# Tuning a nanobody against a bacterial lipoprotein

The target is a lipoprotein from Pseudomonadota, or possibly one domain of it. The site is a mostly helical surface that mixes charged and polar side chains with aromatic and aliphatic patches.

Target sequence: MNIMKKALICFAILMCGASGSAFSQSCANIGDSDRRAYCYARQGNGSCANIGSSDLRAQCYAEKGNGSCASIGNSDQRAYCYAKQGNGSCASIGSSDLRSQCYAEKGNGSCASIGDSDQRAYCYAKQGNGSCASIGSSDLRAQCYAEKR

Starting nanobody: QVKLEESGGGLVQAGGSLRLSCAASERTVSSKAMAWFRQAPGAEREFVAVINSSGRFTYYADSVKGRFTISRDNAKVTVYLQMNNLKREDTAVYFCAVAPSNSLWILEGYYYYWGQGTQVTVSS

This is the structural model for those sequences.
């Protein structure tokens, strides 16, 4: 099998699936400069550095696994940003629905990479791959059970 | 090209309720997060609520938590905002928006398609 074909298919699927399916060449029609810059960056046709808003720029970089989320003012959004980078845990998100969304998005990833055992057990439980009973912290276990109803 | 049409706005007394609807023209919207934003006269547009594609998970601005409920009906490709216990500060044009993905981000720059807005006026 041609290694070039496999790489091309992977890149095409990744690029199309990540950015292009809903937003191919239409970025030019976006009037707001920050939204337009964000649109281009998601397509790989521009840089997150072109985004003027510091919070939007941080979000853009986080989706690429880069940058710092520290400029994001909203604490839940900042924790969500760090989790998408792989530099934080979904468990740091205060909002239960946003935390559950974060874990659902990582369903294609592995909870095994989480170093803290309680946070890892929580991650598995929210994915349906573990039990709230496996969480050592009584507070986190109670929270886990409350969110499962 | 995705088109969004808001409805359900109007004049309501403080303490009252309204339900906003936003219908999308394309079924591909059912795989994306949808949100409500609002803009009071002379103010910047602000985030209100967002819902994921399945309708299972939501996120709210602090100012509306417990009073507003976002929901969606993917068969109709429509998002709703139930607004209860309305206050004068809720007076704004309300905009429906569609994200490029299923992430629950609150910054308006994330959202790609926008409706024209529907006016909500809360009288004292």
């Amino acid at each position: 099998m041609n290694i070039m074909k496999k790489a091309l298919i992977c890149f095409a699927i990744l690029m199309c699936g990540a950015s292009g399916s809903a937003f191919s060449q239409s970025c030019a029609n976006i009037g707001d400069s920050d939204r337009r810059a964000y649109c281009y960056a998601r397509q790989g046709n521009g840089s997150c550095a072109n985004i003027g808003s510091s919070d939007l720029r941080a979000q853009c970089y986080a989706e690429k696994g880069n940058g710092s989320c520290a400029s994001i003012g909203n604490s839940d959004q900042r924790a969500y940003c760090y989790a998408k980078q792989g530099n934080g845990s979904c468990a740091s998100i205060g909002s239960s629905d946003l935390r559950s969304q974060c874990y659902a998005e990582k369903g294609n990833g592995s909870c095994a990479s989480i170093g803290d055992s309680d946070q890892r057990a929580y991650c598995y439980a929210k994915q349906g791959n573990g039990s709230c009973a496996s969480i050592g912290s009584s507070d986190l276990r109670a929270q886990c059970y409350a969110e499962k109803r | 090209q995705v088109k969004l049409e808001e409805s359900g706005g109007g004049l309501v007394q403080a303490g009252g309720s309204l339900r906003l609807s936003c219908a999308a023209s394309e079924r591909t919207v059912s795989s994306k997060a949808m949100a409500w934003f609002r803009q009071a006269p002379g103010a910047e547009r602000e985030f209100v609520a967002v819902i994921n594609s399945s309708g299972r998970f939501t996120y709210y601005a602090d100012s509306v938590k417990g009073r507003f409920t976002i929901s969606r009906d993917n068969a109709k490709v429509t998002v709703y905002l139930q607004m209860n216990n309305l206050k004068r500060e809720d007076t704004a044009v309300y905009f429906c928006a569609v994200a490029p993905s299923n992430s629950l981000w609150i910054l308006e720059g994330y959202y790609y398609y926008w409706g024209q807005g529907t006016q909500v006026t809360v009288s004292s």

Residues are numbered sequentially along each chain, not by an antibody scheme. Nothing here is measured: every structure and every effect on binding is computed. Each mutant is made from the current lead, initially the starting nanobody, and compared with it.

Mutant 1. Lys32 to Tyr in CDR1 comes with Phe57 to Leu in CDR2. The lysine has no steady partner, while the phenylalanine rests on target Asp97, Ser100 and Gln101. Basically, the pair pushes predicted binding downward, and both swaps are dropped. Tyr32 reaches target Phe23, and Leu57 keeps the old partners and adds Gln119, so the contacts do not explain the loss.

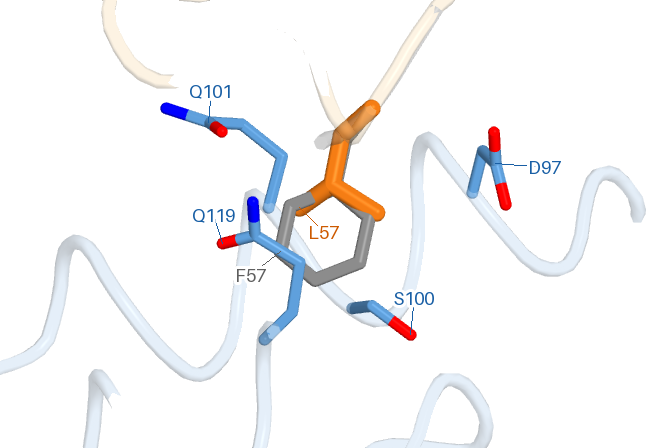
Phe57 to Leu by target Asp97, Ser100, Gln101 and Gln119, with the old binder laid onto the new pose (old side chain gray, new orange, target blue). In every panel, a dashed line is a polar contact in that particular model; the text follows the consensus of the predictions, so the two can differ.

Mutant 2. In CDR3, Trp105 to Phe joins Tyr112 to Asp. The tryptophan lies against target Gln59, Tyr80, Cys81 and Lys84 and hydrogen-bonds to Glu63, while the tyrosine touches Cys39. Modeling suggests that the binder loses affinity, so the lead stands. Asp112 forms a salt bridge with target Arg42, but Phe105, smaller and lacking the indole NH, loses Cys81 and Glu63. Nearby binder residues Ser103 and Ile106 also lose hydrogen bonds, and these losses probably outweigh the salt bridge.

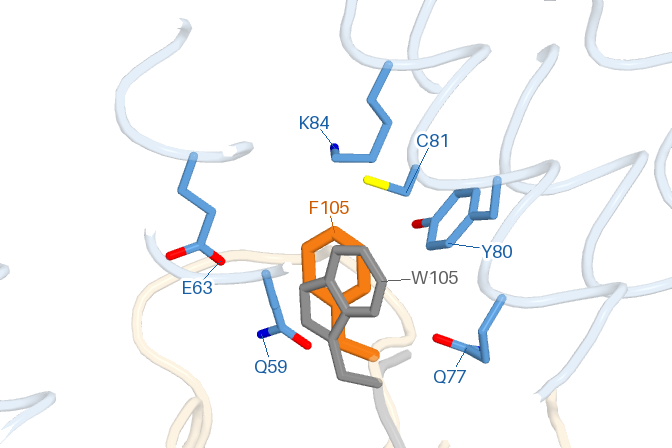
Trp105 to Phe among target Gln59, Glu63, Tyr80, Cys81 and Lys84.

Mutant 3. Tyr112 to Asp returns, now with Ala99 to Leu, a CDR3 position that grazes target Phe23. Under these swaps the interface is expected to weaken, and neither is kept. The pose shifts, Leu99 finds no steady partner, and Asp112 only brushes target Arg35. Binder Leu107 and Tyr113 also slip off target Leu56 and Phe23, suggesting a poorer fit along the loop.

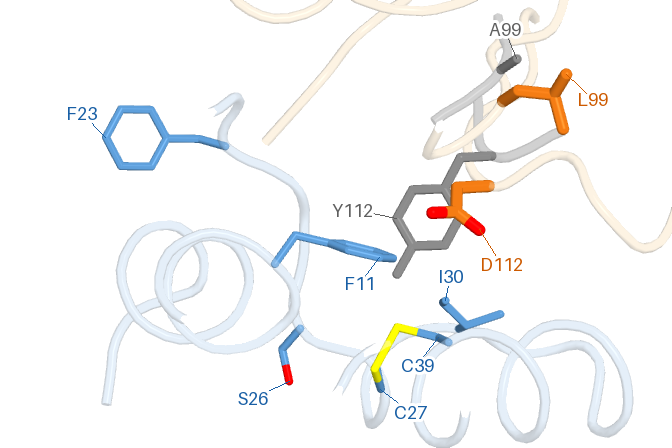
Tyr112 to Asp and Ala99 to Leu, with target Phe23, Ile30 and Cys39.

Mutant 4. Glu108 to Ser and Tyr111 to Phe alter CDR3 residues that both skim target Arg35. This variant is predicted to bind more strongly, and it becomes the current lead. Both new side chains still only skim Arg35, so direct contacts offer no explanation. An effect on the loop's shape is possible, but neither swap can be credited alone.

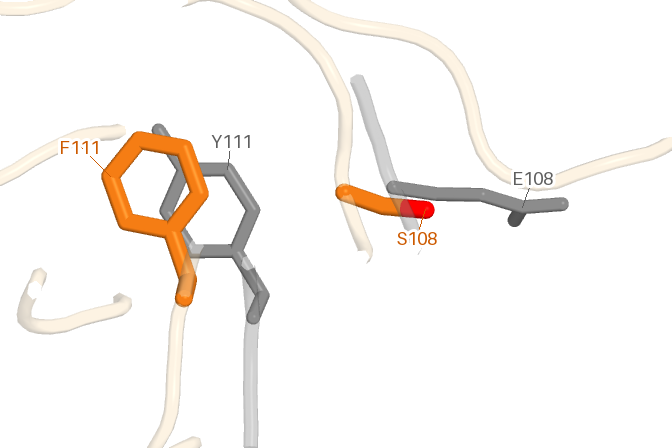
Glu108 to Ser and Tyr111 to Phe, with no target residue near enough to draw.

Mutant 5. Arg27 to Phe in CDR1 accompanies Leu104 to Ile in CDR3. The arginine just reaches target Ala133. The leucine nestles against target Leu98 and Gln101, with its backbone hydrogen-bonded to Gln77 and Tyr80. The swaps push predicted binding down and are discarded. Ile104 keeps the same partners and Phe27 has no steady one, leaving the cause unclear. Branching closer to the backbone might strain the loop at 104.

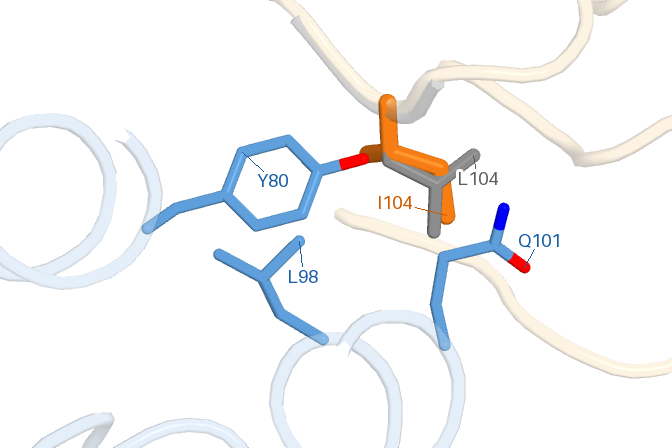
Leu104 to Ile beside target Tyr80, Leu98 and Gln101.

Mutant 6. Phe111 to Ile is paired with Tyr113 to Ser. Phe111 lightly touches target Arg35, whereas Tyr113 lies on target Phe23 and Gln25 and hydrogen-bonds to the Ser24 backbone. Modeling suggests a large loss of affinity, and the lead is unchanged. No reliable pose emerges. Serine is probably too short to replace the tyrosine's packing, though losing the ring at 111 may also matter.

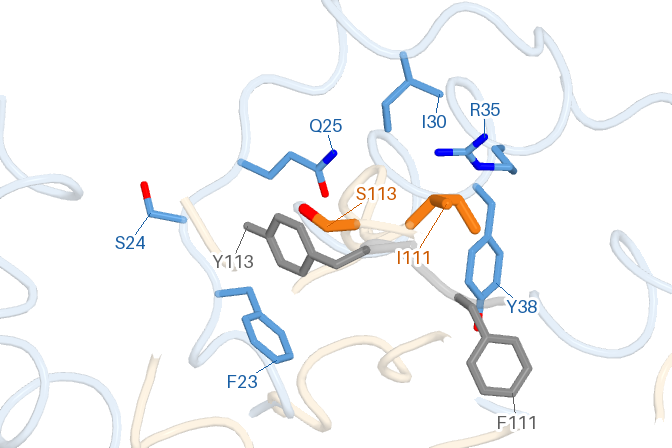
Phe111 to Ile and Tyr113 to Ser, laid onto the earlier pose near target Phe23, Ser24, Gln25 and Arg35.

Mutant 7. Arg56 to His in CDR2 comes with Trp105 to Ser. The arginine makes glancing contacts, including target Asp97 and Gln127, while the tryptophan sits among target Gln59, Glu63, Tyr80, Cys81 and Lys84. The interface is predicted to become far weaker, so both are dropped. The binder cannot be placed with confidence. Removing the large indole and its hydrogen bond seems the likelier cause, although that swap is not isolated.

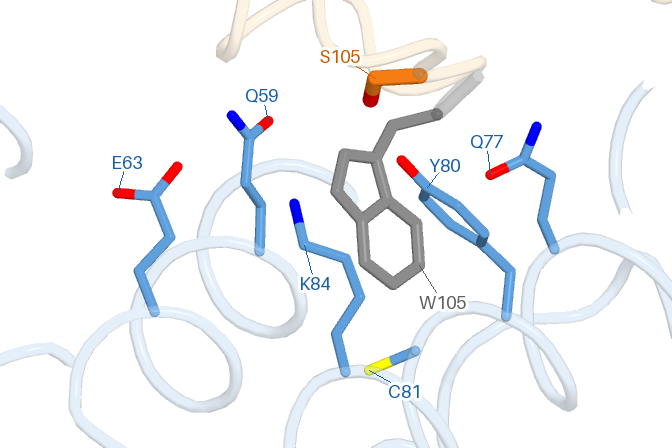
Trp105 to Ser among target Gln59, Glu63, Tyr80, Cys81 and Lys84.

Mutant 8. Ala99 to Leu and Gly109 to Ile enlarge two CDR3 residues. The alanine grazes target Phe23, and the glycine brushes Arg35, Tyr38 and Leu56. This variant is expected to bind much more weakly than the current lead, which stays. Without a trustworthy pose the reason is a guess: the added bulk may crowd the loop, or position 109 may need glycine's backbone freedom.

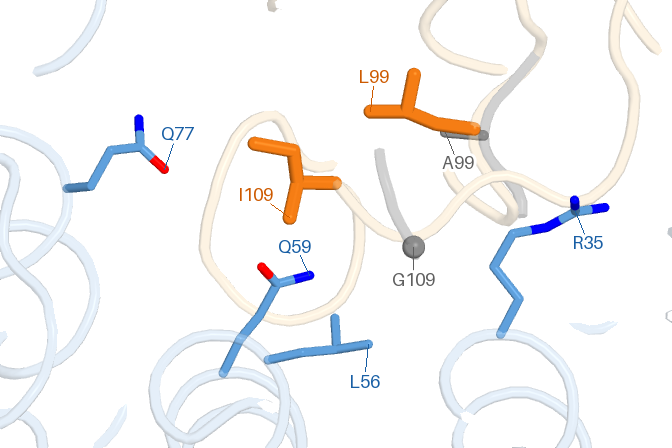
Gly109 to Ile and Ala99 to Leu, laid onto the earlier pose by target Arg35, Leu56, Gln59 and Gln77.

Mutant 9. Asn102 to Arg joins Leu104 to Tyr in CDR3. The asparagine hydrogen-bonds with target Gln101 and Asn129, and the leucine fits against Leu98 and Gln101. Basically, computed binding falls sharply, and the swaps are set aside. The binding mode is now uncertain. Larger side chains could plausibly push this stretch away from the target, breaking its backbone hydrogen bonds.

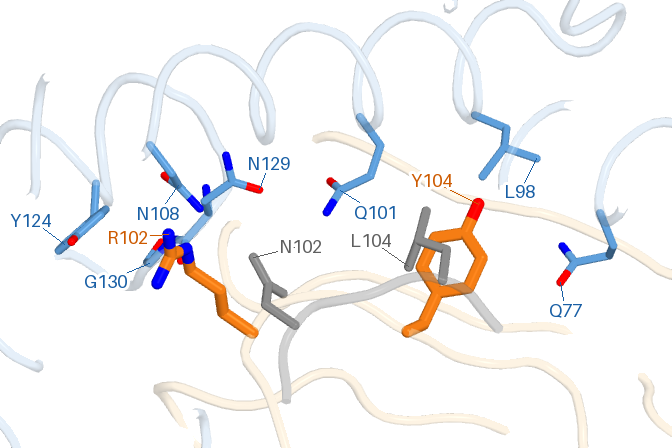
Asn102 to Arg and Leu104 to Tyr, laid onto the earlier pose near target Gln77, Leu98, Gln101 and Asn129.

Mutant 10. Lys32 to Tyr is combined with Phe57 to Ser. In the current lead the lysine leans on target Phe23, and the phenylalanine covers Asp97, Ser100 and Gln101. Modeling suggests that affinity drops, so the lead holds. The pose shifts, Tyr32 has no steady contact, Ser57 scarcely reaches the target, and binder Ser103 loses its bond to target Glu105. Both mutants lacking Phe57 fare worse, hinting that a broad ring suits that patch.

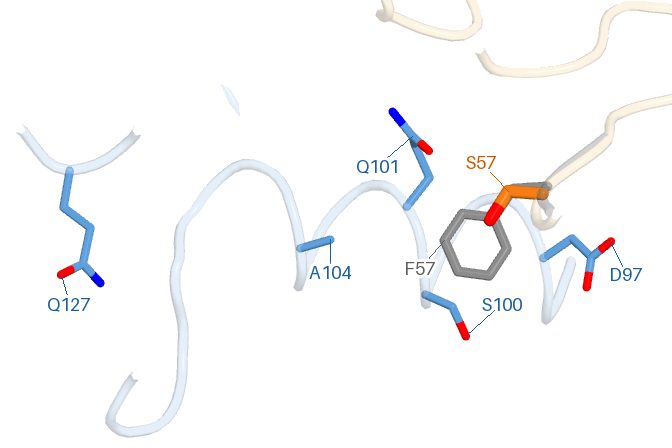
Phe57 to Ser beside target Asp97, Ser100 and Gln101.

Mutant 11. Lys32 to Tyr now comes with Tyr112 to His. The lysine touches target Phe23, and Tyr112 rests on target Tyr38 and Cys39. Under these swaps the interface is predicted to strengthen, and both enter the current lead. Tyr32 sits against Phe23, while His112 trades the old packing for a backbone hydrogen bond to target Arg35. Either the aromatic pairing or that bond could help. The result also points to the Phe57 swaps as the likelier problem in mutants 1 and 10.

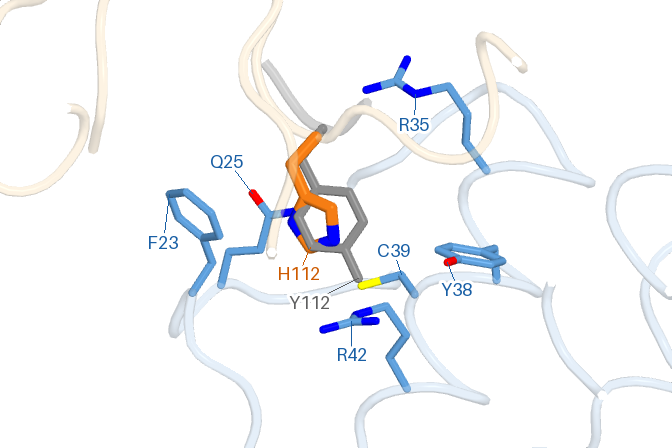
Tyr112 to His with target Arg35, Tyr38, Cys39 and Arg42.

Mutant 12. Pro100 to Leu and Tyr113 to Asp both fall in CDR3. The proline contacts target Phe23 and Arg42, and the tyrosine lies over Phe23 and Gln25, hydrogen-bonding to the latter. The variant is expected to bind far more weakly and is not kept. Leu100 settles on target Tyr38 and Cys39, and Asp113 has no lasting contact. Both positions thus let go of Phe23, a likely source of the loss.

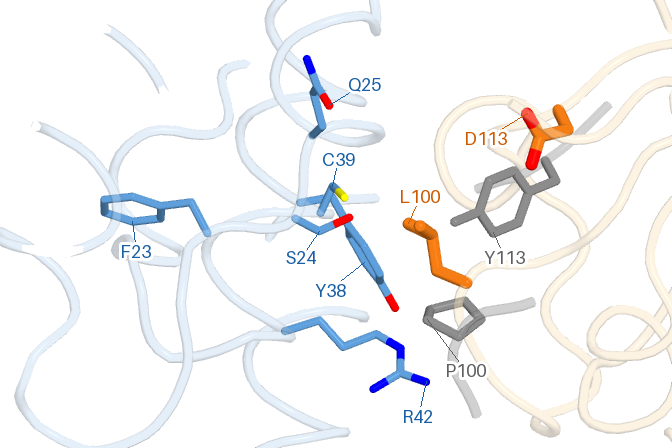
Pro100 to Leu and Tyr113 to Asp near target Phe23, Gln25, Tyr38, Cys39 and Arg42.

Mutant 13. Arg27 to Ile in CDR1 and Ser53 to Asn in CDR2 change residues with no steady target partner. Together they push predicted binding steeply downward, leaving the lead in place. There is no dependable pose, and contacts do not explain the drop. Position 53 may help orient neighboring binder Asn52, which hydrogen-bonds to target Gln101.

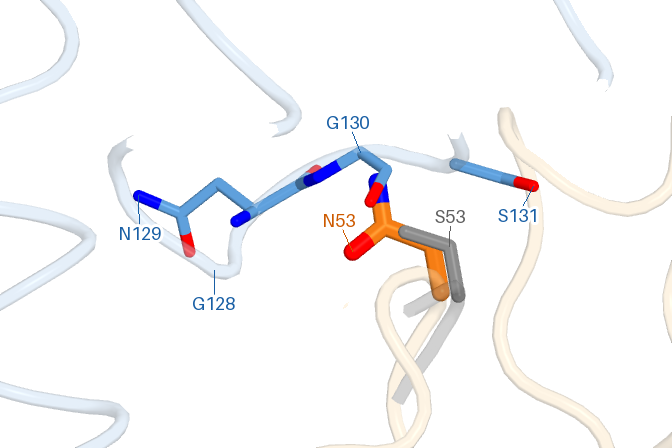
Ser53 to Asn, laid onto the earlier pose by target Gly128, Asn129, Gly130 and Ser131.

Mutant 14. Arg27 to Gln and Ser30 to Tyr alter CDR1 positions that make no lasting contact with the target. Modeling suggests that the binder loses affinity, and neither swap is retained. The new residues find no steady partners either, yet the pose shifts, so the effect may be indirect.

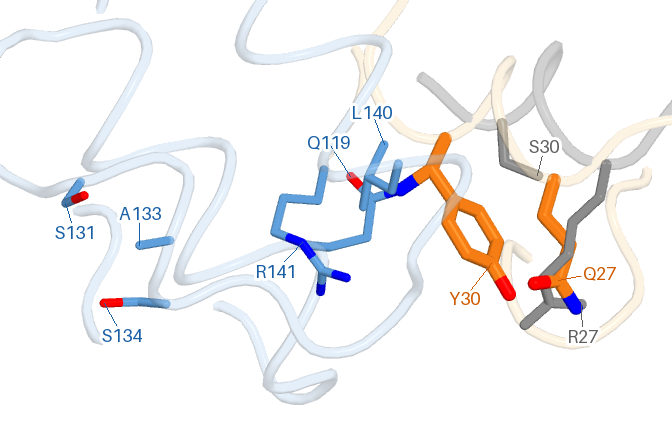
Arg27 to Gln and Ser30 to Tyr, with target Ser131, Ala133, Ser134 and Arg141.

Mutant 15. Ser54 to Met in CDR2 accompanies Val98 to Pro in CDR3. The serine grazes target Gly128, and the valine presses on Phe23. The interface is expected to become much weaker, so the lead stays. No convincing pose is found. Proline lacks a backbone NH and may distort the base of CDR3, while methionine may crowd the target loop at Gly128.

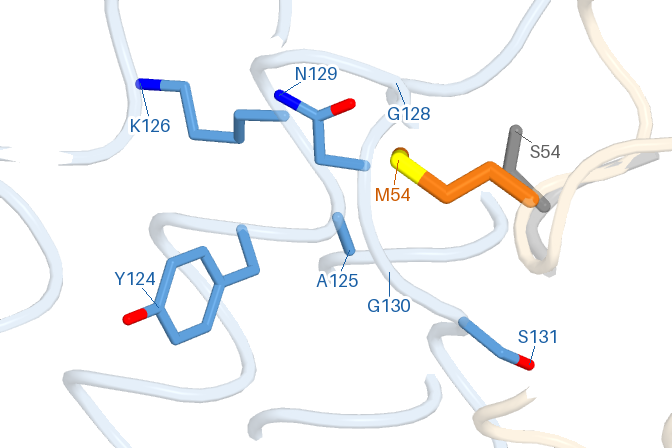
Ser54 to Met, laid onto the earlier pose near target Lys126, Gly128 and Asn129.

The best design is mutant 11, carrying Lys32 to Tyr, Glu108 to Ser, Tyr111 to Phe and Tyr112 to His. It is predicted to bind far better than the start, with moderate confidence in the modeled interface.

Final sequence: QVKLEESGGGLVQAGGSLRLSCAASERTVSSYAMAWFRQAPGAEREFVAVINSSGRFTYYADSVKGRFTISRDNAKVTVYLQMNNLKREDTAVYFCAVAPSNSLWILSGYFHYWGQGTQVTVSS

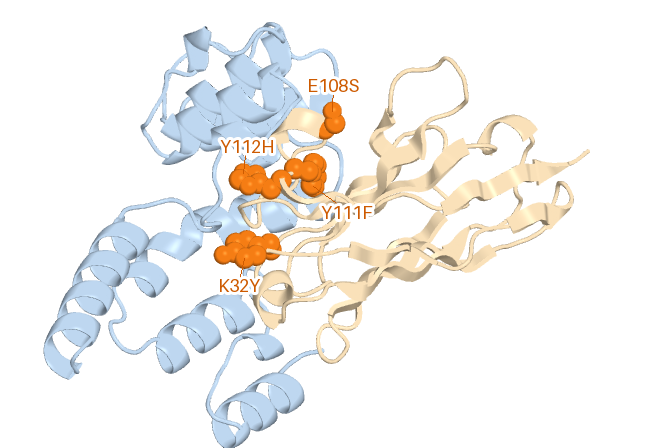
The final complex, with the target pale blue, the binder pale orange and side chains that differ from the start as orange spheres.

For this target, the predictions favor a snug CDR3 centered on binder Leu104 and Trp105. The leucine meets target Leu98 and Gln101, and the indole lies against target Tyr80 while bonding to Glu63. Hydrogen bonds from binder Asn102 and Ser103 and nonpolar packing by Ile106 and Leu107 flank them. In CDR2, the predictions favor aromatic Phe57, alongside hydrogen bonds from Asn52, Thr58 and Tyr59. Target Phe23 appears to want nonpolar or aromatic cover, supplied by binder Tyr32, Val98, Pro100 and Tyr113.

The predicted gains come from paired swaps around target Phe23 and Arg35, where the final Phe111 and His112 make backbone hydrogen bonds to the arginine. Because every swap has a partner, blame remains an inference. Still, the predictions argue against shrinking the aromatics at binder positions 57, 105 and 113, placing Asp at 112, adding bulk at 99, 102, 104 or 109, or assuming that a loop residue without contacts is free to change.